A histidine on one helix of the target, a BolA-like protein from Bacillariophyta, marked the site examined here. A leucine and an isoleucine lay at the start of that helix, with a strand and several basic side chains nearby.

Target sequence: MSEVADQVKQVCETNFAPVEFVECIDESDGCGAKLRLTIASDVFDKVPLIQRHRKVQKILNEAGLGMDQIHAITIKAWTIEQYRKKQAA

Starting minibinder, 67 residues: MKEELKKELRRIMEQPDYKERLMAFMRENFGEHANIMAQVLDAYDREELLEFSDGFIDEYFREYFGQ

Computed backbone of the complex, before any changes:
């Protein structure tokens, strides 16, 4: 279990509210060095992919969860519509 | 140049080893910005990337070349 992954999830739930879905998975055996983050929120509506990535990274950096804590993070940022489409498939 | 990049990106994504080719393509064509672009592209599967591919290149040129 990764405390860093839980912190990332909570920060994203707060900053991208209302969220349909947030999940952060620690892929580094619990040390928090490698994470996979998925966020589904209307905040990303009409936001281009690079800017979605930057929004998420900026918020994590401001919360102290930047590159000095997390060696690698994979960020999937969905609109709620995109997320629901994938869930229905 | 922009249209050529879009065509090459689509060709890469049709190949079975497309993720490794994407990393090389980004490193060769986007210089110091390749890492952020590769991180963004690595998060999505092939079908999602095909949907975004043209917009992604357009966004890159707008962001880094003021177009």
């Amino acid at each position: 279990m990764s405390e860093v992954a839980d912190q990332v999830k909570q920060v994203c739930e707060t900053n991208f509210a209302p969220v349909e879905f947030v999940e952060c998975i620690d892929e580094s055996d619990g040390c928090g060095a490698k994470l996979r983050l998925t966020i589904a929120s209307d905040v990303f509506d009409k936001v281009p992919l690079i800017q979605r990535h930057r929004k998420v990274q900026k918020i994590l950096n401001e919360a102290g969860l930047g590159m000095d804590q997390i060696h690698a993070i994979t960020i999937k940022a969905w609109t709620i519509e995109q997320y629901r489409k994938k869930q229905a498939a | 140049m922009k249209e050529e990049l879009k065509k090459e990106l689509r060709r890469i994504m049709e190949q079975p080893d497309y993720k490794e080719r994407l990393m090389a393509f980004m490193r060769e064509n986007f210089g110091e910005h390749a890492n952020i672009m590769a991180q963004v592209l690595d998060a999505y599967d092939r079908e999602e990337l095909l949907e975004f591919s043209d917009g992604f290149i357009d966004e890159y040129f707008r962001e880094y070349f003021g177009q």

All structures and outcomes below reflect computed predictions of the interface rather than laboratory measurements. Each candidate carried one replacement in the binder and was compared with the baseline, the best design up to that point.

## Candidate 1: p.Ala43Gly

Binder Ala43, in helix 3, only grazed target Thr74, Ile75 and Lys76. In summary, p.Ala43Gly was a predicted improvement, and it entered the baseline. Glycine made the same marginal contacts, while binder Asp42 gained a hydrogen bond to target Thr74 and binder Ile36 left target Arg54. Removing the methyl group may have eased the approach to the strand.

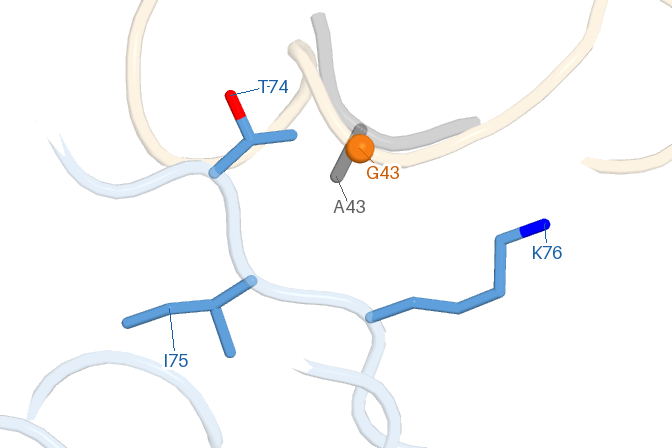
Replacement p.Ala43Gly, with the old side chain in gray, the new residue in orange and target Thr74, Ile75 and Lys76 in blue. Here and below, any dashes link polar atoms that lie close in one sampled model; the discussion ignores those that don't recur across predictions.

## Candidate 2: p.Glu63Asp

In helix 4, binder Glu63 hydrogen-bonded to target Gln51 and lay against Arg54 in a salt bridge. The binder with p.Glu63Asp was predicted to underperform the baseline. Aspartate kept both polar interactions but lost the packing, probably because it is one methylene shorter.

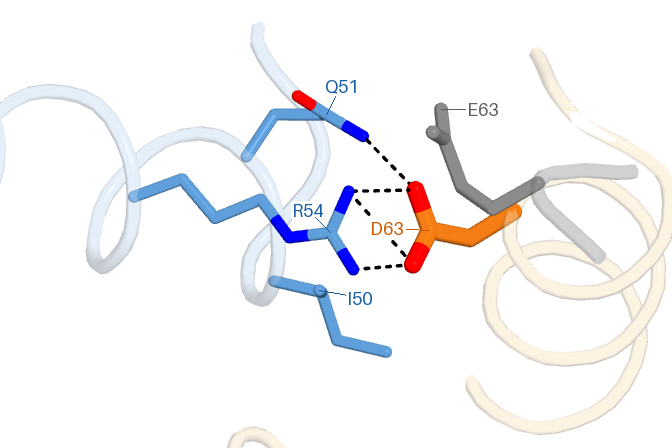
Replacement p.Glu63Asp beside target Ile50, Gln51 and Arg54.

## Candidate 3: p.Glu59Gln

Binder Glu59, also in helix 4, rested on target Pro48, Leu49 and Ile50 and hydrogen-bonded to the backbone of Leu49, Ile50 and Gln51. Replacement p.Glu59Gln was expected to weaken binding. No reliable pose emerged. Exposed amides at the start of a helix suit a carboxylate, which neutral glutamine may have imitated poorly.

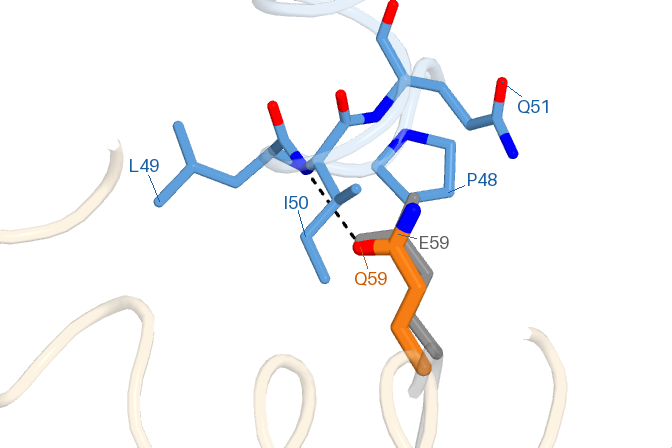
Replacement p.Glu59Gln with target Pro48 through Gln51.

## Candidate 4: p.Tyr60Trp

Tyr60 of binder helix 4 scarcely reached target Ile50. Overall, p.Tyr60Trp was a predicted setback. Tryptophan packed against Ile50 and further packing appeared elsewhere, but binder Glu59 and Tyr64 lost hydrogen bonds to target Gln51 and Arg54, respectively. Accommodating the larger ring may have cost more than it returned.

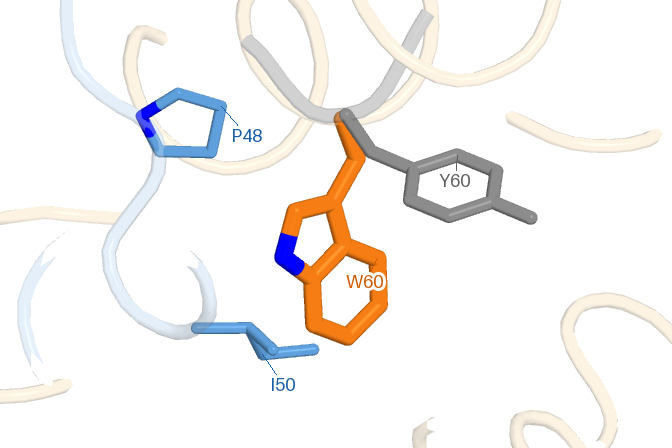
Replacement p.Tyr60Trp near target Pro48 and Ile50, with the old binder laid onto the new pose.

## Candidate 5: p.Asp45Glu

Asp45, in a binder loop, formed a salt bridge with target Lys86. The binder with p.Asp45Glu roughly matched the baseline in predicted binding and was not retained. Glutamate lost the bridge and merely brushed target Lys76, suggesting that this ion pair contributed little.

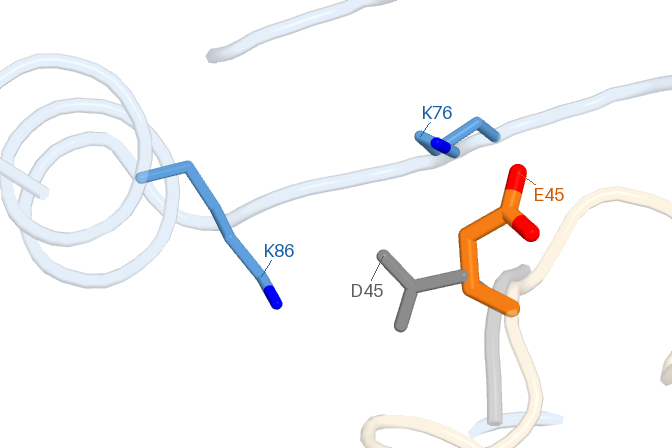
Replacement p.Asp45Glu with target Lys76 and Lys86.

## Candidate 6: p.Glu59Leu

Leucine replaced binder Glu59, which capped the target helix at Leu49 through Gln51. This was expected to weaken binding greatly. The complex could not be modelled with confidence, but a hydrocarbon side chain would presumably have left those backbone amides without a partner.

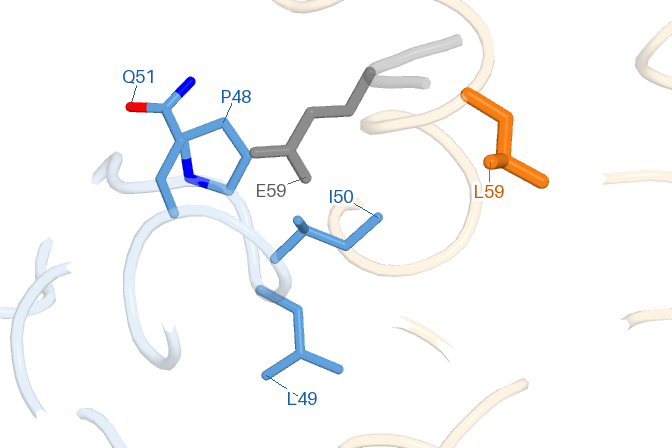
Replacement p.Glu59Leu beside target Pro48 through Gln51.

## Candidate 7: p.Glu59Arg

Arginine reversed the charge of binder Glu59 at the same stretch of target backbone. The prediction for p.Glu59Arg amounted to a large setback. Its contacts remained uncertain, although a cation would probably be ill suited to the partially positive end of a helix.

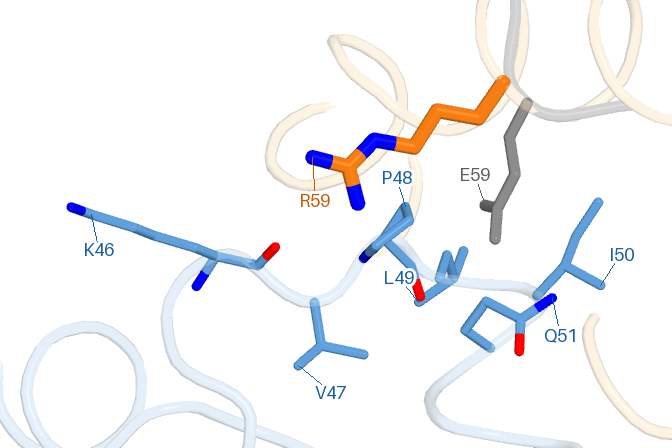
Replacement p.Glu59Arg near target Lys46 through Gln51, with the variant laid onto the earlier pose.

## Candidate 8: p.Gln39Tyr

In the baseline, Gln39 of binder helix 3 made only faint contact with target His53. The binder with p.Gln39Tyr fell short of the baseline in computed binding. No dependable pose was obtained, so contacts could not explain the result.

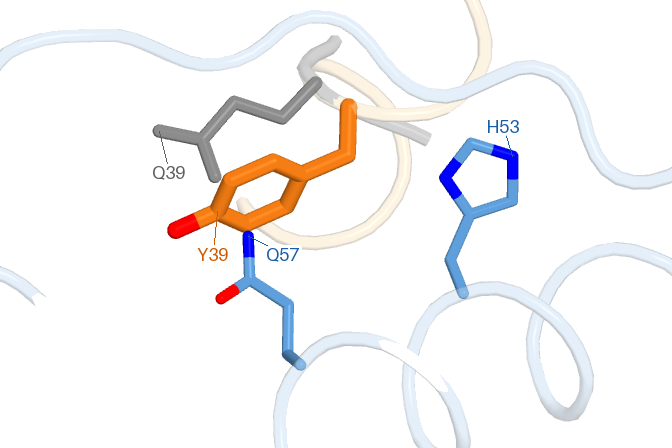
Replacement p.Gln39Tyr with target His53 and Gln57.

## Candidate 9: p.Glu59Pro

Proline took the place of binder Glu59, the partner of the target backbone from Leu49 to Gln51. Binding was expected to weaken. Proline only skimmed target Pro48, and despite new contacts elsewhere, binder Glu48 and Phe52 parted from target Lys76 and Leu49. As with the other replacements here, loss of the capping carboxylate was a plausible cause.

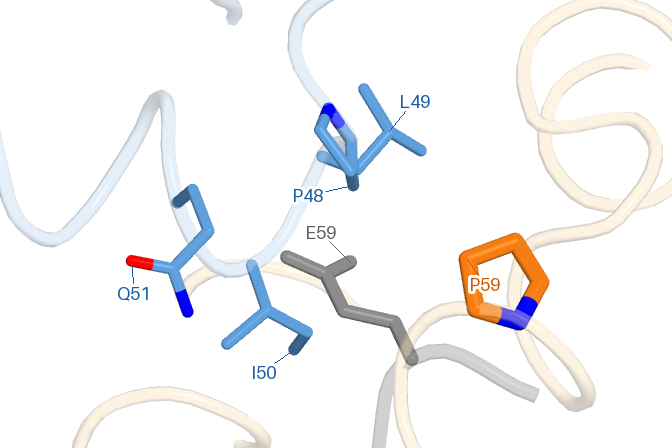
Replacement p.Glu59Pro near target Pro48 through Gln51.

## Candidate 10: p.Tyr44Ser

Binder loop residue Tyr44 lay against target Leu49 and Lys76 and hydrogen-bonded to the Ala77 backbone. On balance, p.Tyr44Ser was a predicted setback. Serine held no stable contact, and the pose shifted: binder Gln39 gained hydrogen bonds, while Met37 and Val40 lost hydrophobic contacts. Serine was probably too short to span the target's helix and strand.

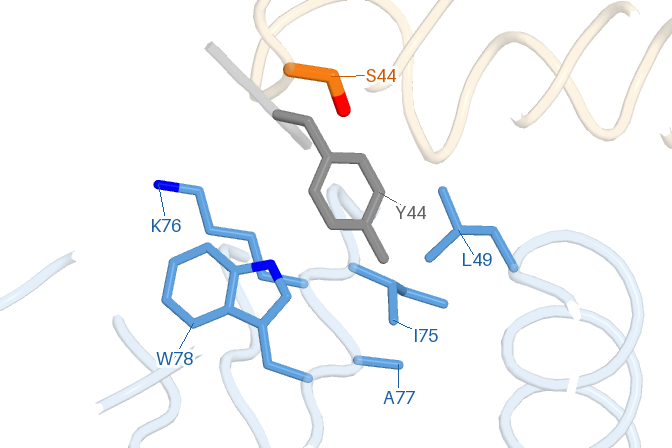
Replacement p.Tyr44Ser with target Leu49 and Ile75 through Trp78.

## Candidate 11: p.Tyr44Phe

This replacement removed the hydroxyl of binder Tyr44, which reached the backbone of target Ala77. The binder with p.Tyr44Phe was predicted to trail the baseline. Phenylalanine packed against target Leu49, Lys76 and Trp78, but the hydrogen bond disappeared. Together with the serine result, this suggested that the position needed a hydroxyl held at the length of a ring.

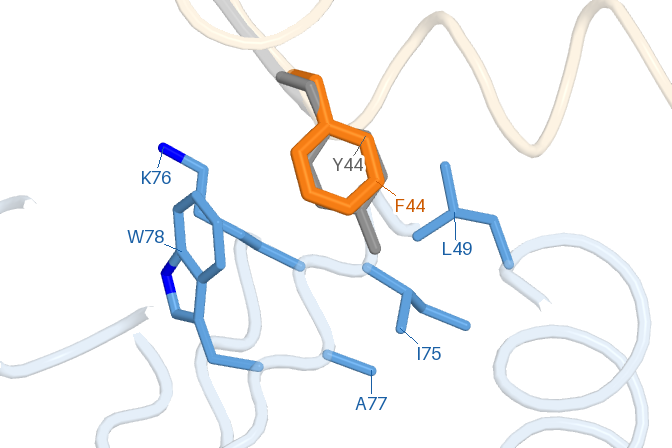
Replacement p.Tyr44Phe beside target Leu49 and Ile75 through Trp78.

## Candidate 12: p.Arg62Pro

Arg62 of binder helix 4 lightly touched target Pro48. Replacement p.Arg62Pro was expected to reduce affinity. Proline made no persistent contact, and binder Val40, Glu59 and Glu63 lost interactions with target Ile50, Gln51 and Arg54, respectively. Lacking an amide hydrogen, proline may have distorted the binder helix.

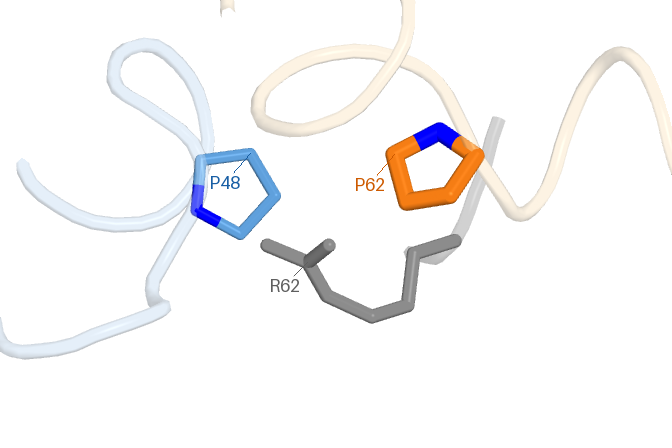
Replacement p.Arg62Pro near target Pro48, with the old binder laid onto the new pose.

## Candidate 13: p.Val40Ala

Binder Val40, in helix 3, packed against target Leu49, Ile50 and His53. In summary, p.Val40Ala was a large predicted improvement, and it joined p.Ala43Gly in the baseline. Alanine only grazed His53, but the pose shifted, bringing binder Ile36 onto target Ile50 and Arg54 and letting binder Gln39 hydrogen-bond to target His53. Some contacts were lost, including that of binder Asp42 with target Thr74. Valine's branched side chain may have obstructed a better overall fit.

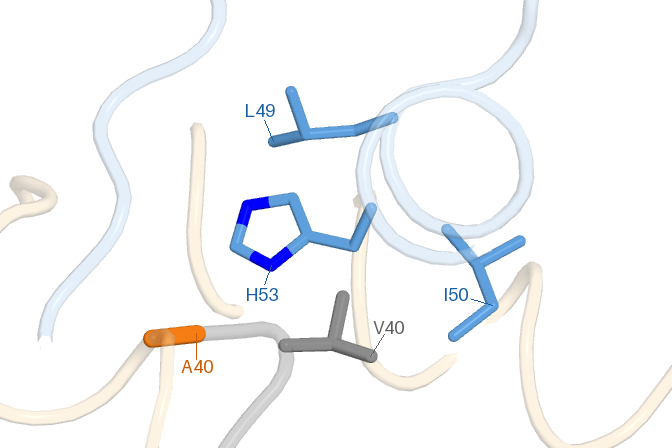
Replacement p.Val40Ala with target Leu49, Ile50 and His53.

## Candidate 14: p.Gln39Asn

Binder Gln39 now hydrogen-bonded to target His53 and Gln57, rested on Ile73 and Ile75, and paired its backbone with that of Ile75. The binder with p.Gln39Asn was predicted to underperform the new baseline. Asparagine kept the Gln57 and Ile75 contacts and bonded to the Ile73 backbone, but lost the His53 bond and the Ile73 packing. Its shorter reach was the likely limitation.

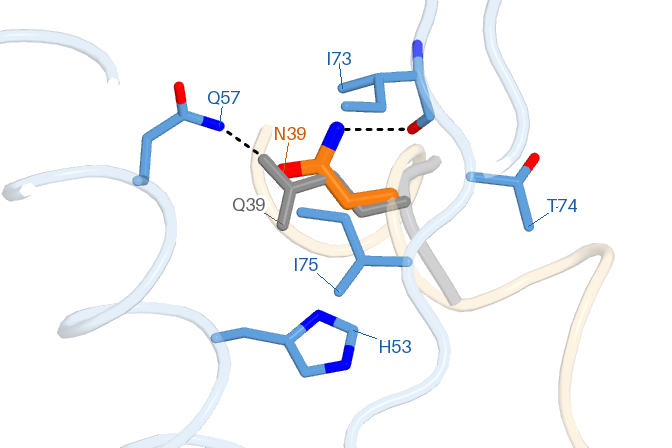
Replacement p.Gln39Asn with target His53, Gln57 and Ile73 through Ile75.

## Candidate 15: p.Ala38Lys

Ala38 of binder helix 3 had a marginal contact with target Ile73. Replacement p.Ala38Lys was expected to weaken binding sharply. Lysine found no steady partner, and in the altered pose binder Gln39 lost its hold on target His53 and Ile75. The long, charged side chain may have displaced helix 3 from the strand.

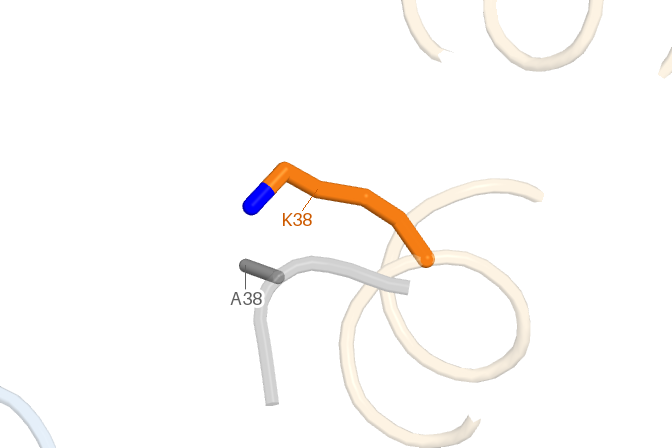
Replacement p.Ala38Lys, with the old binder laid onto the new pose.

## Candidate 16: p.Gln39Arg

Arginine replaced binder Gln39, which linked target His53 and Gln57 with Ile73 and Ile75. The predicted outcome was a large setback. Arginine only brushed His53, the binder shifted, and its Tyr44 lost contact with that histidine. Bulk or charge may have been responsible; with tyrosine and asparagine also disfavored, the position appeared selective for glutamine's size and polarity.

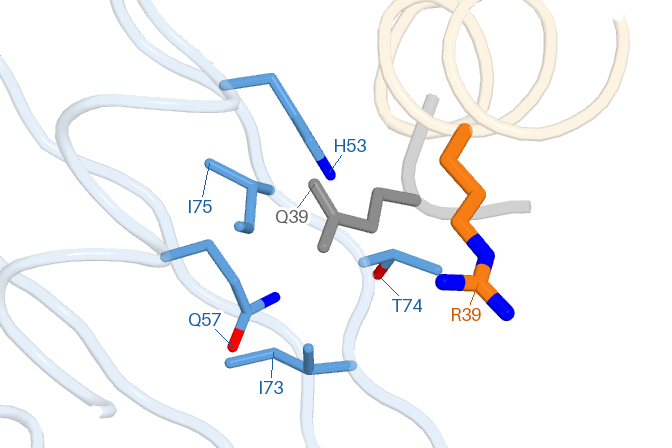
Replacement p.Gln39Arg beside target His53, Gln57 and Ile73 through Ile75.

## The resulting design

The best design combined p.Val40Ala and p.Ala43Gly. It was predicted to bind far better than the starting minibinder, and its interface was modelled with confidence.

Final sequence: MKEELKKELRRIMEQPDYKERLMAFMRENFGEHANIMAQALDGYDREELLEFSDGFIDEYFREYFGQ

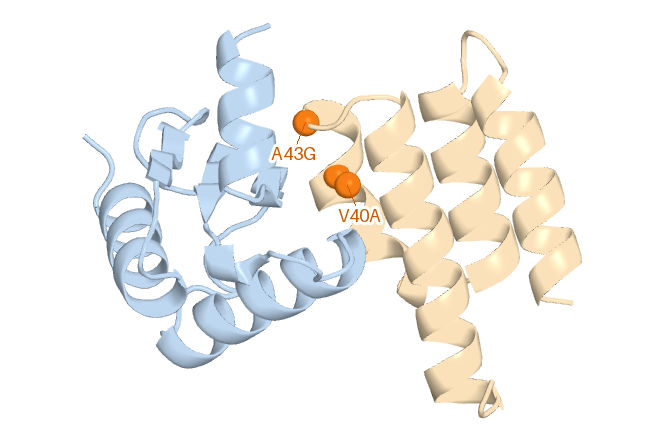
The final complex, with the target in pale blue, the binder in pale orange and replacements p.Val40Ala and p.Ala43Gly as orange spheres.

The predictions favored a binder that joined the target's helix to its strand through glutamine at position 39 and tyrosine at 44, both engaging target His53 and the strand backbone. Small residues were preferred around them: alanine at 38 and 40, and glycine at 43. Hydrophobic side chains at binder 36, 52 and 56 covered the patch around target Leu49 and Ile50.

Acidic groups completed the modelled interface. Binder Asp45 and Glu48 paired with target Lys86, and binder Glu51 bonded to the backbone of target Leu49. Binder Glu59, preferred over every alternative tested in the earlier pose, finally engaged target Gln51 and Arg54. The predictions argued against removing that carboxylate or the Tyr44 hydroxyl, shortening binder residues 39 or 63, enlarging 38, 39 or 60, and placing proline in helix 4.